# Side-chain swaps in a nanobody against a bacterial metallo-beta-lactamase-like C-terminal domain

The target comes from a bacterial metallo-beta-lactamase-like C-terminal domain-containing protein: MLPSHGLPFMGLHTRIDDLKAHHAERLDKTLQACAQPATAVQVLKVLFTRPLDAHQLGFATGETLAHLHHLMKLGRVVRTLEEDGVWRYRRA

The starting nanobody is: EVQLVESGGGLVQPGRSLTLSCAASGFALRSYLTGWYRQAPGKQRELVAAIVIELIFYADSVKGRFTISRDNAKNSIYLQMNSLRPEDTALYYCAAFSSIELEMYWGQGTQVTVSS

Here is the predicted structure of the unmutated complex.
């Protein structure tokens, strides 16, 4: 009997919805962190509030950059390479 | 049970190509940050390539030679390794990171040996 409400489809749909909700929440936090010019490290510390080991930090940095670049693609964030050689991100 | 299983390692000559595969079970890879790490003898485990949401990252030493990809239907990631060098000799690990749980998952590793 095919489950009438699609156990496999319900599971897949729920998983996709959870992923979308997670990304939306993280993007909003990222945008809030850029209310003032912020470095990627400063944004990372807003997104990740507990200590991370070296491998976790690598992925966390990647996620932080991915959210920043997504917001830049949407025109919500801009970045400037400042005199110290460091990129700073701010709300557009 | 959450598992990552690497395959495709082997002995190859310098300048040749090799494709590594990592199949995941017990979770959907697209919901995680994923990538390949490697550990050469006497060295620390280092990131080789990663898929992080919509971005892809490579270590400088492999940029232009290696390509990471993901096939969500097969719940797998791959590492295409071209123009292999002896310095690429290492145990290659598939990794996944949950930014919700802050947990790392590792495969068992697959050996790549680049030698004449």
């Amino acid at each position: 009997m095919l489950p009438s409400h699609g156990l496999p489809f319900m599971g897949l749909h729920t998983r996709i919805d959870d992923l979308k909700a997670h990304h939306a929440e993280r993007l909003d936090k990222t945008l809030q962190a850029c209310a003032q010019p912020a470095t990627a490290v400063q944004v990372l510390k807003v997104l990740f509030t507990r200590p991370l080991d070296a491998h976790q930090l690598g992925f966390a940095t990647g996620e932080t950059l991915a959210h920043l670049h997504h917001l830049m693609k949407l025109g919500r964030v801009v970045r400037t390479l400042e005199e110290d050689g460091v990129w700073r991100y701010r709300r557009a | 049970e959450v598992q990552l299983v690497e395959s495709g390692g082997g002995l190859v000559q310098p300048g040749r190509s090799l494709t590594l595969s990592c199949a995941a079970s017990g979770f959907a890879l697209r919901s995680y940050l994923t990538g390949w790490y490697r550990q050469a003898p006497g060295k620390q485990r280092e990131l080789v390539a990663a898929i992080v949401i919509e971005l892809i990252f490579y270590a400088d030493s492999v940029k232009g030679r290696f390509t990471i990809s993901r096939d969500n239907a097969k719940n797998s990631i791959y590492l295409q390794m071209n123009s292999l060098r002896p310095e690429d000799t290492a145990l290659y690990y598939c990794a996944a990171f949950s930014s919700i749980e802050l947990e790392m998952y590792w495969g068992q590793g697959t050996q790549v040996t680049v030698s004449s």

The site is mostly helical. Target His55 and Phe59 meet the nanobody's framework and CDR3, while the stretch from target Gly62 to His69 lies under CDR2. CDR3 also reaches target His22 and a loop carrying Phe48, Arg50 and Leu52.

Every structure and outcome here is computed, and none comes from a binding experiment. Numbering runs sequentially along each chain, with no antibody scheme. Each trial makes its swaps on the incumbent, the best nanobody so far.

## Trial 1: V52H + M104L

With V52H + M104L, predicted binding is weaker. In the starting design, Val52 in CDR2 rests on target Gly62 and Glu63, and Met104 in CDR3 lies against target His55, Gln56 and Phe59. The variant has no reliable placement, so there are no new contacts to compare, and either swap could be responsible.

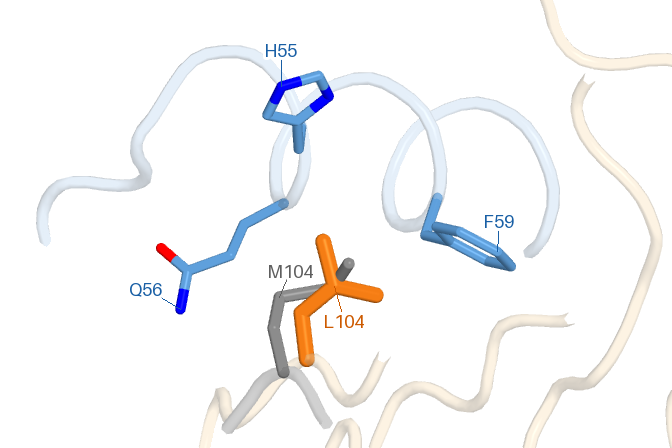
M104L beside target His55, Gln56 and Phe59, with the old side chain gray, the new one orange and target residues blue. The close-ups each come from a single predicted structure, whose polar contacts are dashed; the discussion ignores those that don't recur across predictions.

## Trial 2: F97I + M104V

F97I + M104V ranks worse than the starting design. Both original CDR3 side chains touch target Gln56 and Phe59. Shorter, beta-branched replacements may cover that patch poorly, though the modelled complex is too uncertain to show it.

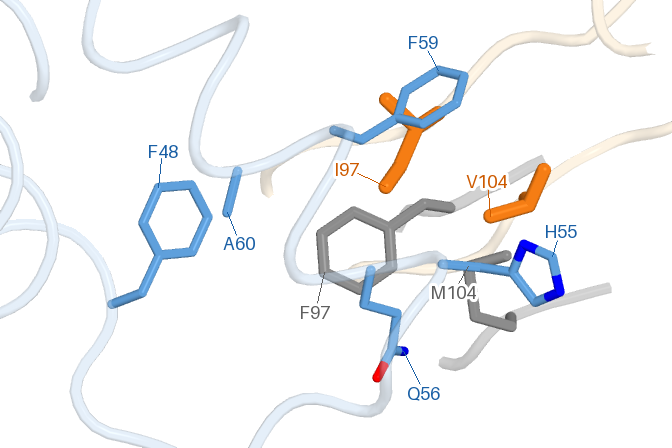
F97I + M104V with target Phe48, His55, Gln56, Phe59 and Ala60.

## Trial 3: L55E + L102Y

L55E + L102Y is predicted to improve binding and becomes the incumbent. In CDR2, Glu55 gives up leucine's contact with target Leu65, stays against Ala66 and His69, and adds a hydrogen bond to His69. In CDR3, Tyr102 keeps leucine's contacts with target Phe48, Arg50 and Leu52 and its backbone bond to Gln56. A hydrogen bond to the backbone of target Thr49 appears, while the one to Arg50 goes.

Elsewhere, binder Arg30 now reaches target Ile16, and binder Phe97 reaches target Phe48. Both swaps seem to offer useful polar groups while retaining most of the packing, but their effects cannot be separated.

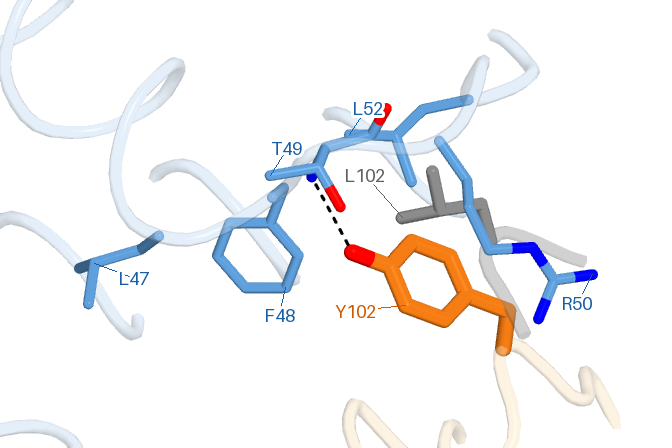
L102Y among target Leu47, Phe48, Thr49, Arg50 and Leu52.

## Trial 4: L33D + I100R

Predicted affinity is higher with L33D + I100R, and both swaps carry forward. Arg100 in CDR3 still touches target His22 and adds a salt bridge to Asp18. Asp33 in CDR1 keeps the contact with target Phe59 but also sits close to Glu63, a like-charge pairing that would normally be unfavorable. Binder Arg30 loses target Ile16. The salt bridge may offset these costs, but the contacts do not establish which swap helps.

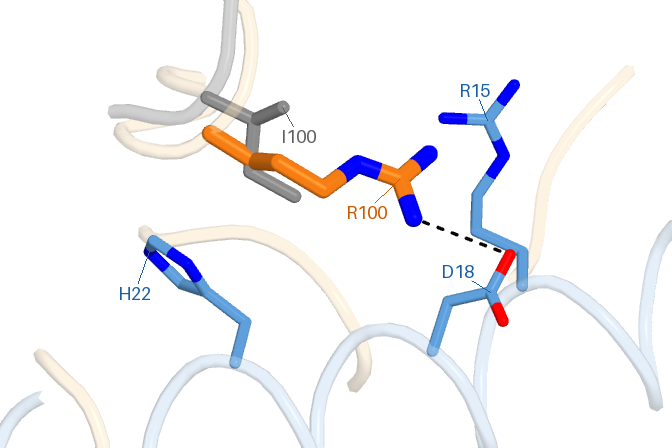
I100R near target Arg15, Asp18 and His22.

## Trial 5: G26Y + I53L

G26Y + I53L leaves predicted binding about the same, so the incumbent stays. Position 26 in CDR1 makes no lasting target contact with either residue. In CDR2, Leu53 touches target His23, Glu63, Ala66 and His67 just as isoleucine does, as expected for a conservative swap. Binder Met104 picks up target His55 without evident benefit.

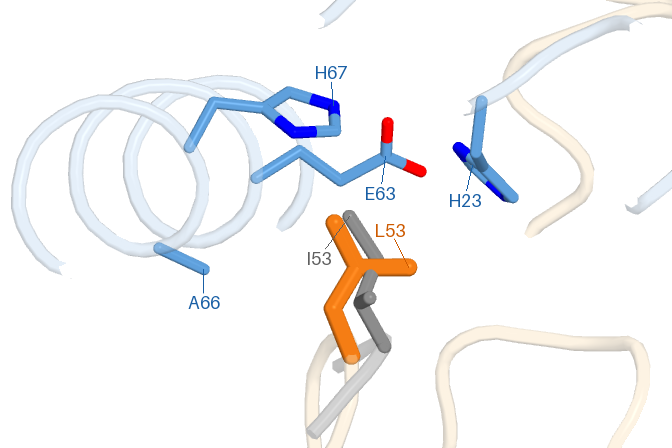
I53L with target His23, Glu63, Ala66 and His67.

## Trial 6: D33H + A95I

D33H + A95I ranks far worse. His33 replaces the like-charge pairing with a hydrogen bond to target Glu63, and Ile95 in CDR3 touches target Phe59 as alanine does, so the local contacts do not explain the drop. Farther out, binder Arg45, Ile53 and Phe57 lose target His55, Glu63 and Leu65, respectively. Extra bulk around Phe59 may be shifting the whole nanobody.

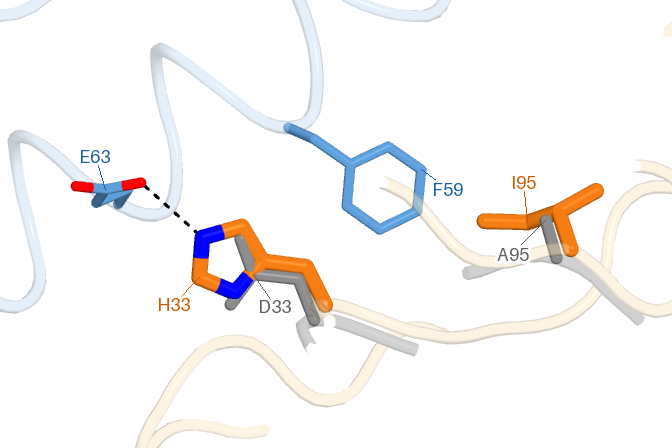
D33H + A95I beside target Phe59 and Glu63.

## Trial 7: F27Y + Y32M

Predicted affinity is essentially unchanged by F27Y + Y32M, and neither is kept. In the incumbent, Tyr32 lies against target Arg15 and hydrogen-bonds to it. Met32 drops both interactions, while Tyr27 takes them up from a previously uninvolved position. One CDR1 tyrosine may simply stand in for the other.

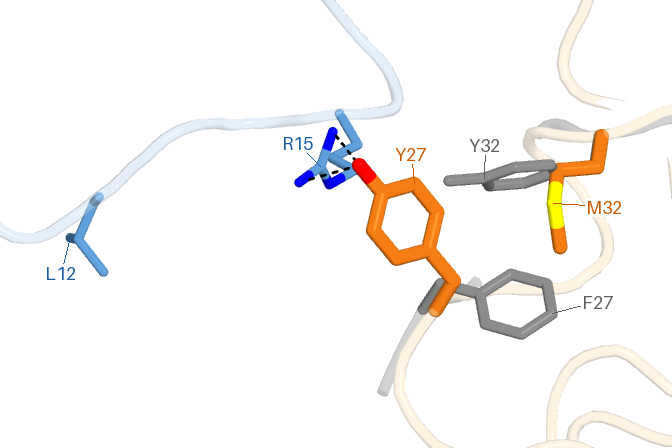
F27Y + Y32M near target Leu12 and Arg15.

## Trial 8: T34V + I53R

T34V + I53R makes the nanobody less likely to bind, by the model. Position 34 in CDR1 only grazes target Phe59 before and after. Arg53 retains target His23 and Ala66 and hydrogen-bonds to His67, but loses isoleucine's packing against Glu63 and His67. A long, charged side chain may suit this spot less well, although Val34 could contribute too.

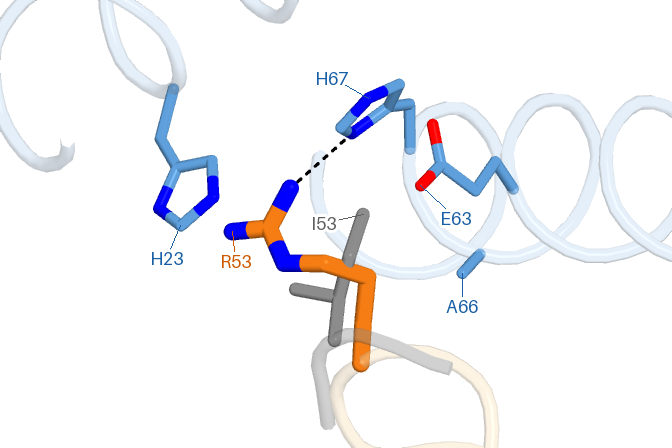
I53R among target His23, Glu63, Ala66 and His67.

## Trial 9: F97I + Y102R

Predicted binding is far weaker with F97I + Y102R. The incumbent's Phe97 touches target Phe48, Gln56 and Phe59, and its Tyr102 lies along the target loop. Removing both rings plausibly undermines CDR3's hold, and arginine would bring positive charge near target Arg50. This is inference, since no dependable bound structure emerges.

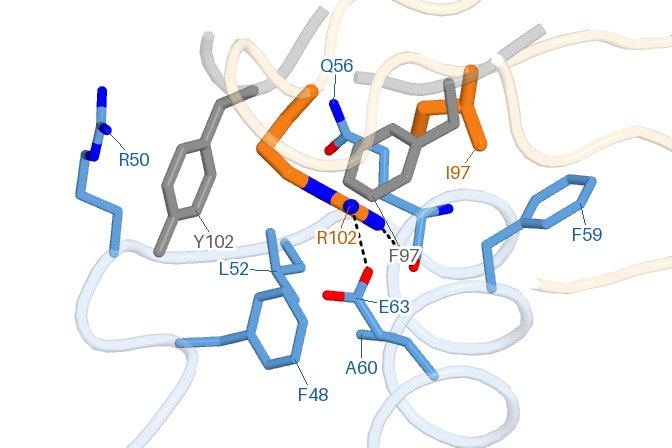
F97I + Y102R with target residues including Phe48, Arg50, Leu52, Gln56 and Phe59.

## Trial 10: I53Y + R100T

I53Y + R100T ranks about level with the incumbent, which stays. Tyr53 keeps target His23, Glu63 and His67, loses Ala66 and adds a hydrogen bond to Glu63. Thr100 still touches target His22 but cannot form the Asp18 salt bridge, and binder Val52 loses target Phe59. Either the salt bridge matters little or the tyrosine compensates.

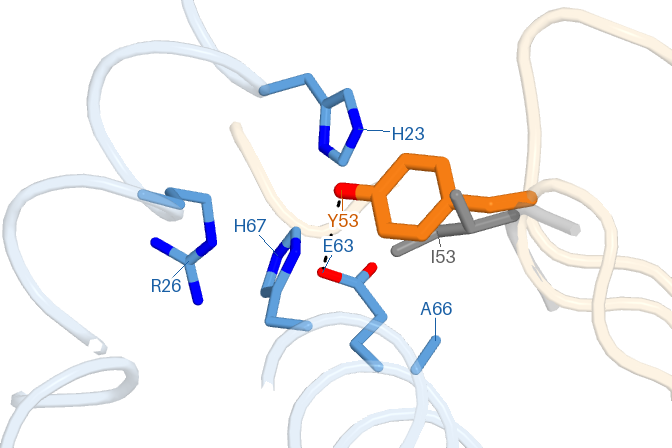
I53Y beside target His23, Arg26, Glu63, Ala66 and His67.

## Trial 11: E54S + F97M

E54S + F97M has no clear effect on predicted binding and is not carried forward. Position 54 in CDR2 has no consistent target partner either way. Met97 holds target Gln56 and Phe59 but loses Phe48, suggesting that a flexible hydrophobic chain can do much of the ring's job.

The surroundings adjust. Binder Leu47 meets target Gly58, the backbone of binder Glu101 bonds to target Arg50, and binder Tyr102 trades its hydrogen bond to target Thr49 for one to Arg26. Binder Val52 and Ser99 lose target Phe59 and Phe48, respectively.

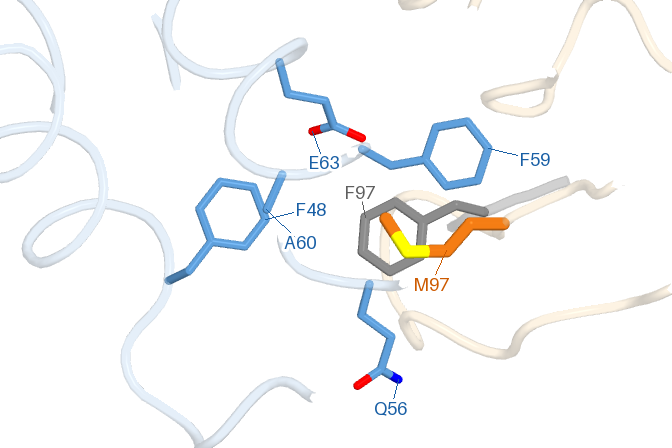
F97M with target Phe48, Gln56, Phe59, Ala60 and Glu63.

## Trial 12: D33N + R100F

D33N + R100F is predicted to impair binding severely. Asn33 stays on target Phe59 and hydrogen-bonds to Glu63. Phe100 keeps target His22 and exchanges the Asp18 salt bridge for contact with Leu19, while binder Met104 gains target His55. These contacts leave the large drop unexplained, especially as the Thr100 variant tolerates losing the same bridge.

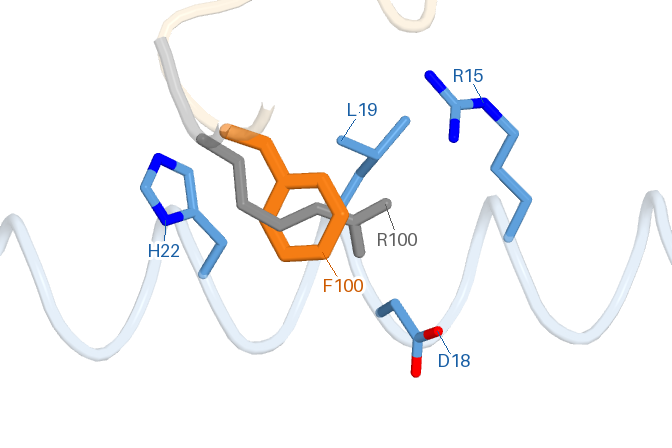
R100F near target Arg15, Asp18, Leu19 and His22.

## Trial 13: I53P + R100F

Predicted affinity is much lower with I53P + R100F. Pro53 keeps target Glu63 and His67 but loses His23 and Ala66. Phe100 lacks the salt bridge, lying against target Asp18, Leu19 and His22 with a backbone bond to His22. Binder Ser99 switches a hydrogen bond from target Glu63 to Arg26, and binder Val52 loses target Phe59. Proline may distort CDR2, though Phe100, shared with the previous trial, is also suspect.

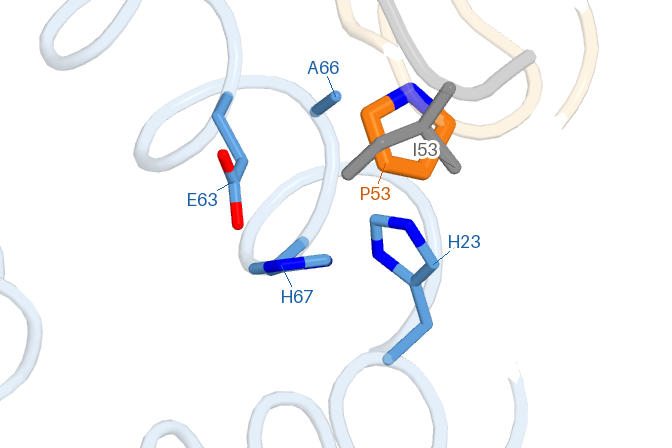
I53P among target His23, Glu63, Ala66 and His67.

## Trial 14: Y32L + E101T

Y32L + E101T ranks better and becomes the incumbent. Both positions let go of target Arg15: Leu32 loses tyrosine's packing and hydrogen bond, and Thr101 in CDR3 loses glutamate's salt bridge. The Thr101 backbone bonds to target Arg50 instead. Binder Met104 gains target His55, while binder Val52 loses target Phe59. Releasing Arg15 may let CDR3 settle against the target loop, but neither swap is tested alone.

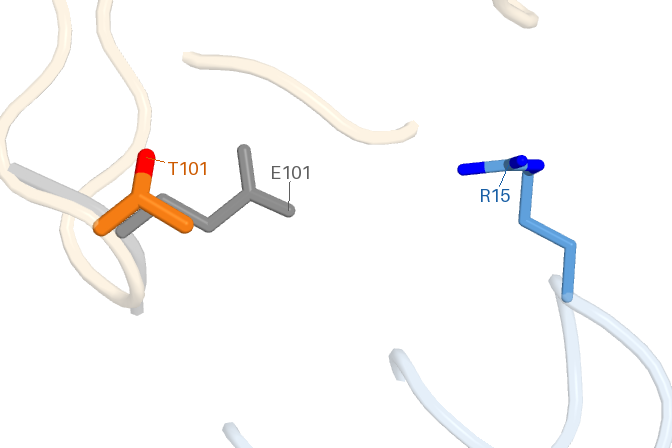
E101T with target Arg15.

## Trial 15: F97L + Y102R

By the model, F97L + Y102R is far less likely to bind. It removes the Phe97 ring from target Phe48, Gln56 and Phe59, along with a tyrosine that now bonds to the backbone of both target Thr49 and Arg50. The variant cannot be placed with confidence. Arg102 is the common factor with trial 9, but position 97 changes in both.

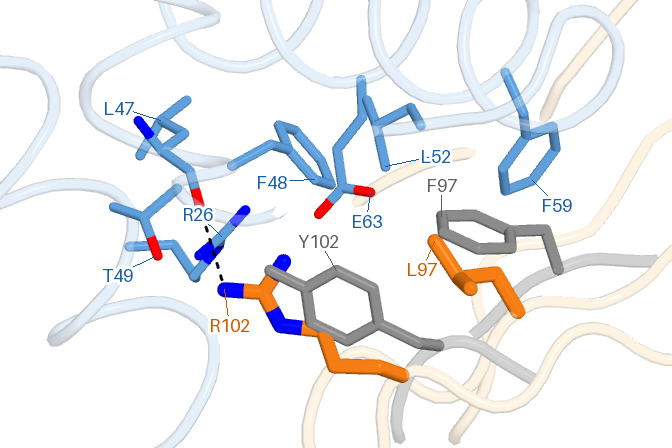
F97L + Y102R with target residues including Phe48, Thr49, Leu52 and Phe59.

## Trial 16: G35P + M104F

G35P + M104F gives much weaker predicted binding. Gly35 in CDR1 only brushes target Phe59, whereas Met104 covers target His55, Gln56 and Phe59. Proline could strain the nanobody's backbone, and a rigid ring could fit less well than methionine. There is no trustworthy complex to test either idea against.

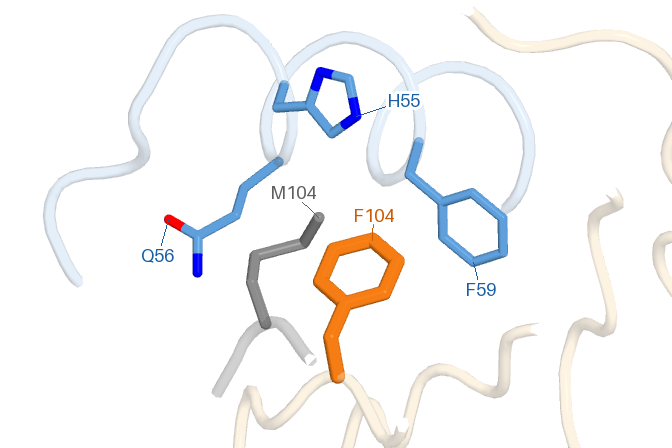
M104F beside target His55, Gln56 and Phe59.

## Trial 17: L29V + R30S

With L29V + R30S, predicted affinity holds about steady, and the incumbent remains. Both positions are in CDR1. Neither leucine nor valine at 29 engages the target consistently, and Ser30 loses arginine's contact with target Ile16, which therefore looks dispensable.

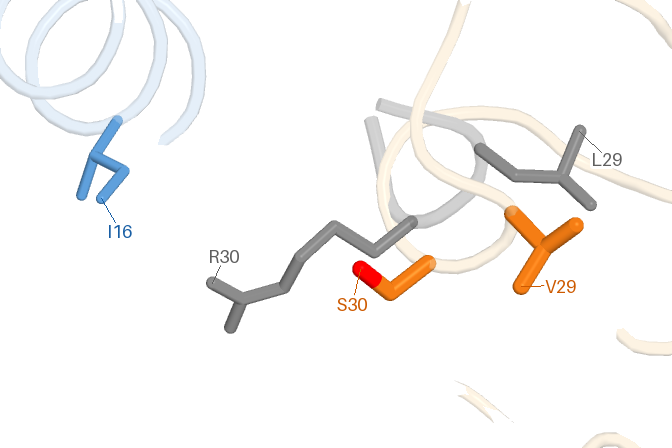
L29V + R30S near target Ile16.

## The resulting design and what the target wants

The best design is that of trial 14, carrying Y32L + L33D + L55E + I100R + E101T + L102Y. It ranks far better than the start, with moderate confidence in its predicted interface.

Its sequence is: EVQLVESGGGLVQPGRSLTLSCAASGFALRSLDTGWYRQAPGKQRELVAAIVIEEIFYADSVKGRFTISRDNAKNSIYLQMNSLRPEDTALYYCAAFSSRTYEMYWGQGTQVTVSS

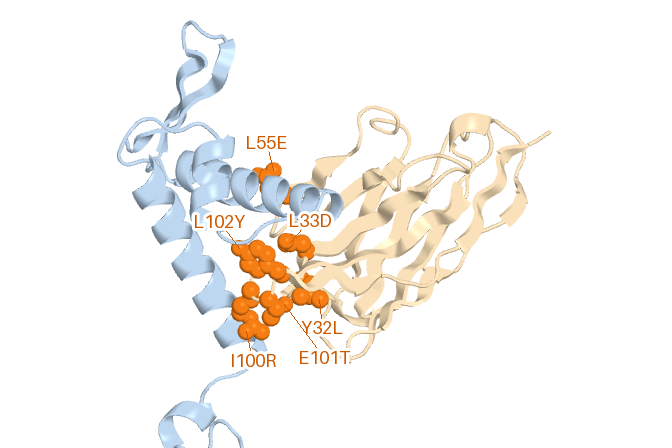
The whole final complex, with the target pale blue, the nanobody pale orange and side chains that differ from the start as orange spheres.

The predictions favor a largely hydrophobic surface around target His55, Gln56 and Phe59, supplied by binder Tyr37, Ala95, Phe97, Met104 and Trp106. Phenylalanine or methionine suits position 97, and methionine is the safest choice at 104. Against the target loop they favor binder Tyr102, which combines packing with hydrogen bonds, next to Thr101.

In CDR2, they favor an uncharged, fairly large side chain at 53 (isoleucine, leucine or tyrosine) and Glu55 facing target His69. Binder Asp33 and Arg100 are favored as a pair, although the salt bridge to target Asp18 does not persist in the final model. Binder positions 26, 27, 29, 30 and 54 appear tolerant.

The predictions argue against pairing arginine at 102 with a branched residue at 97, adding bulk at 33 and 95 together, or using phenylalanine at 100, histidine at 52, arginine at 53, or proline at 35 or 53. All swaps come in pairs, so each single-position preference remains an inference.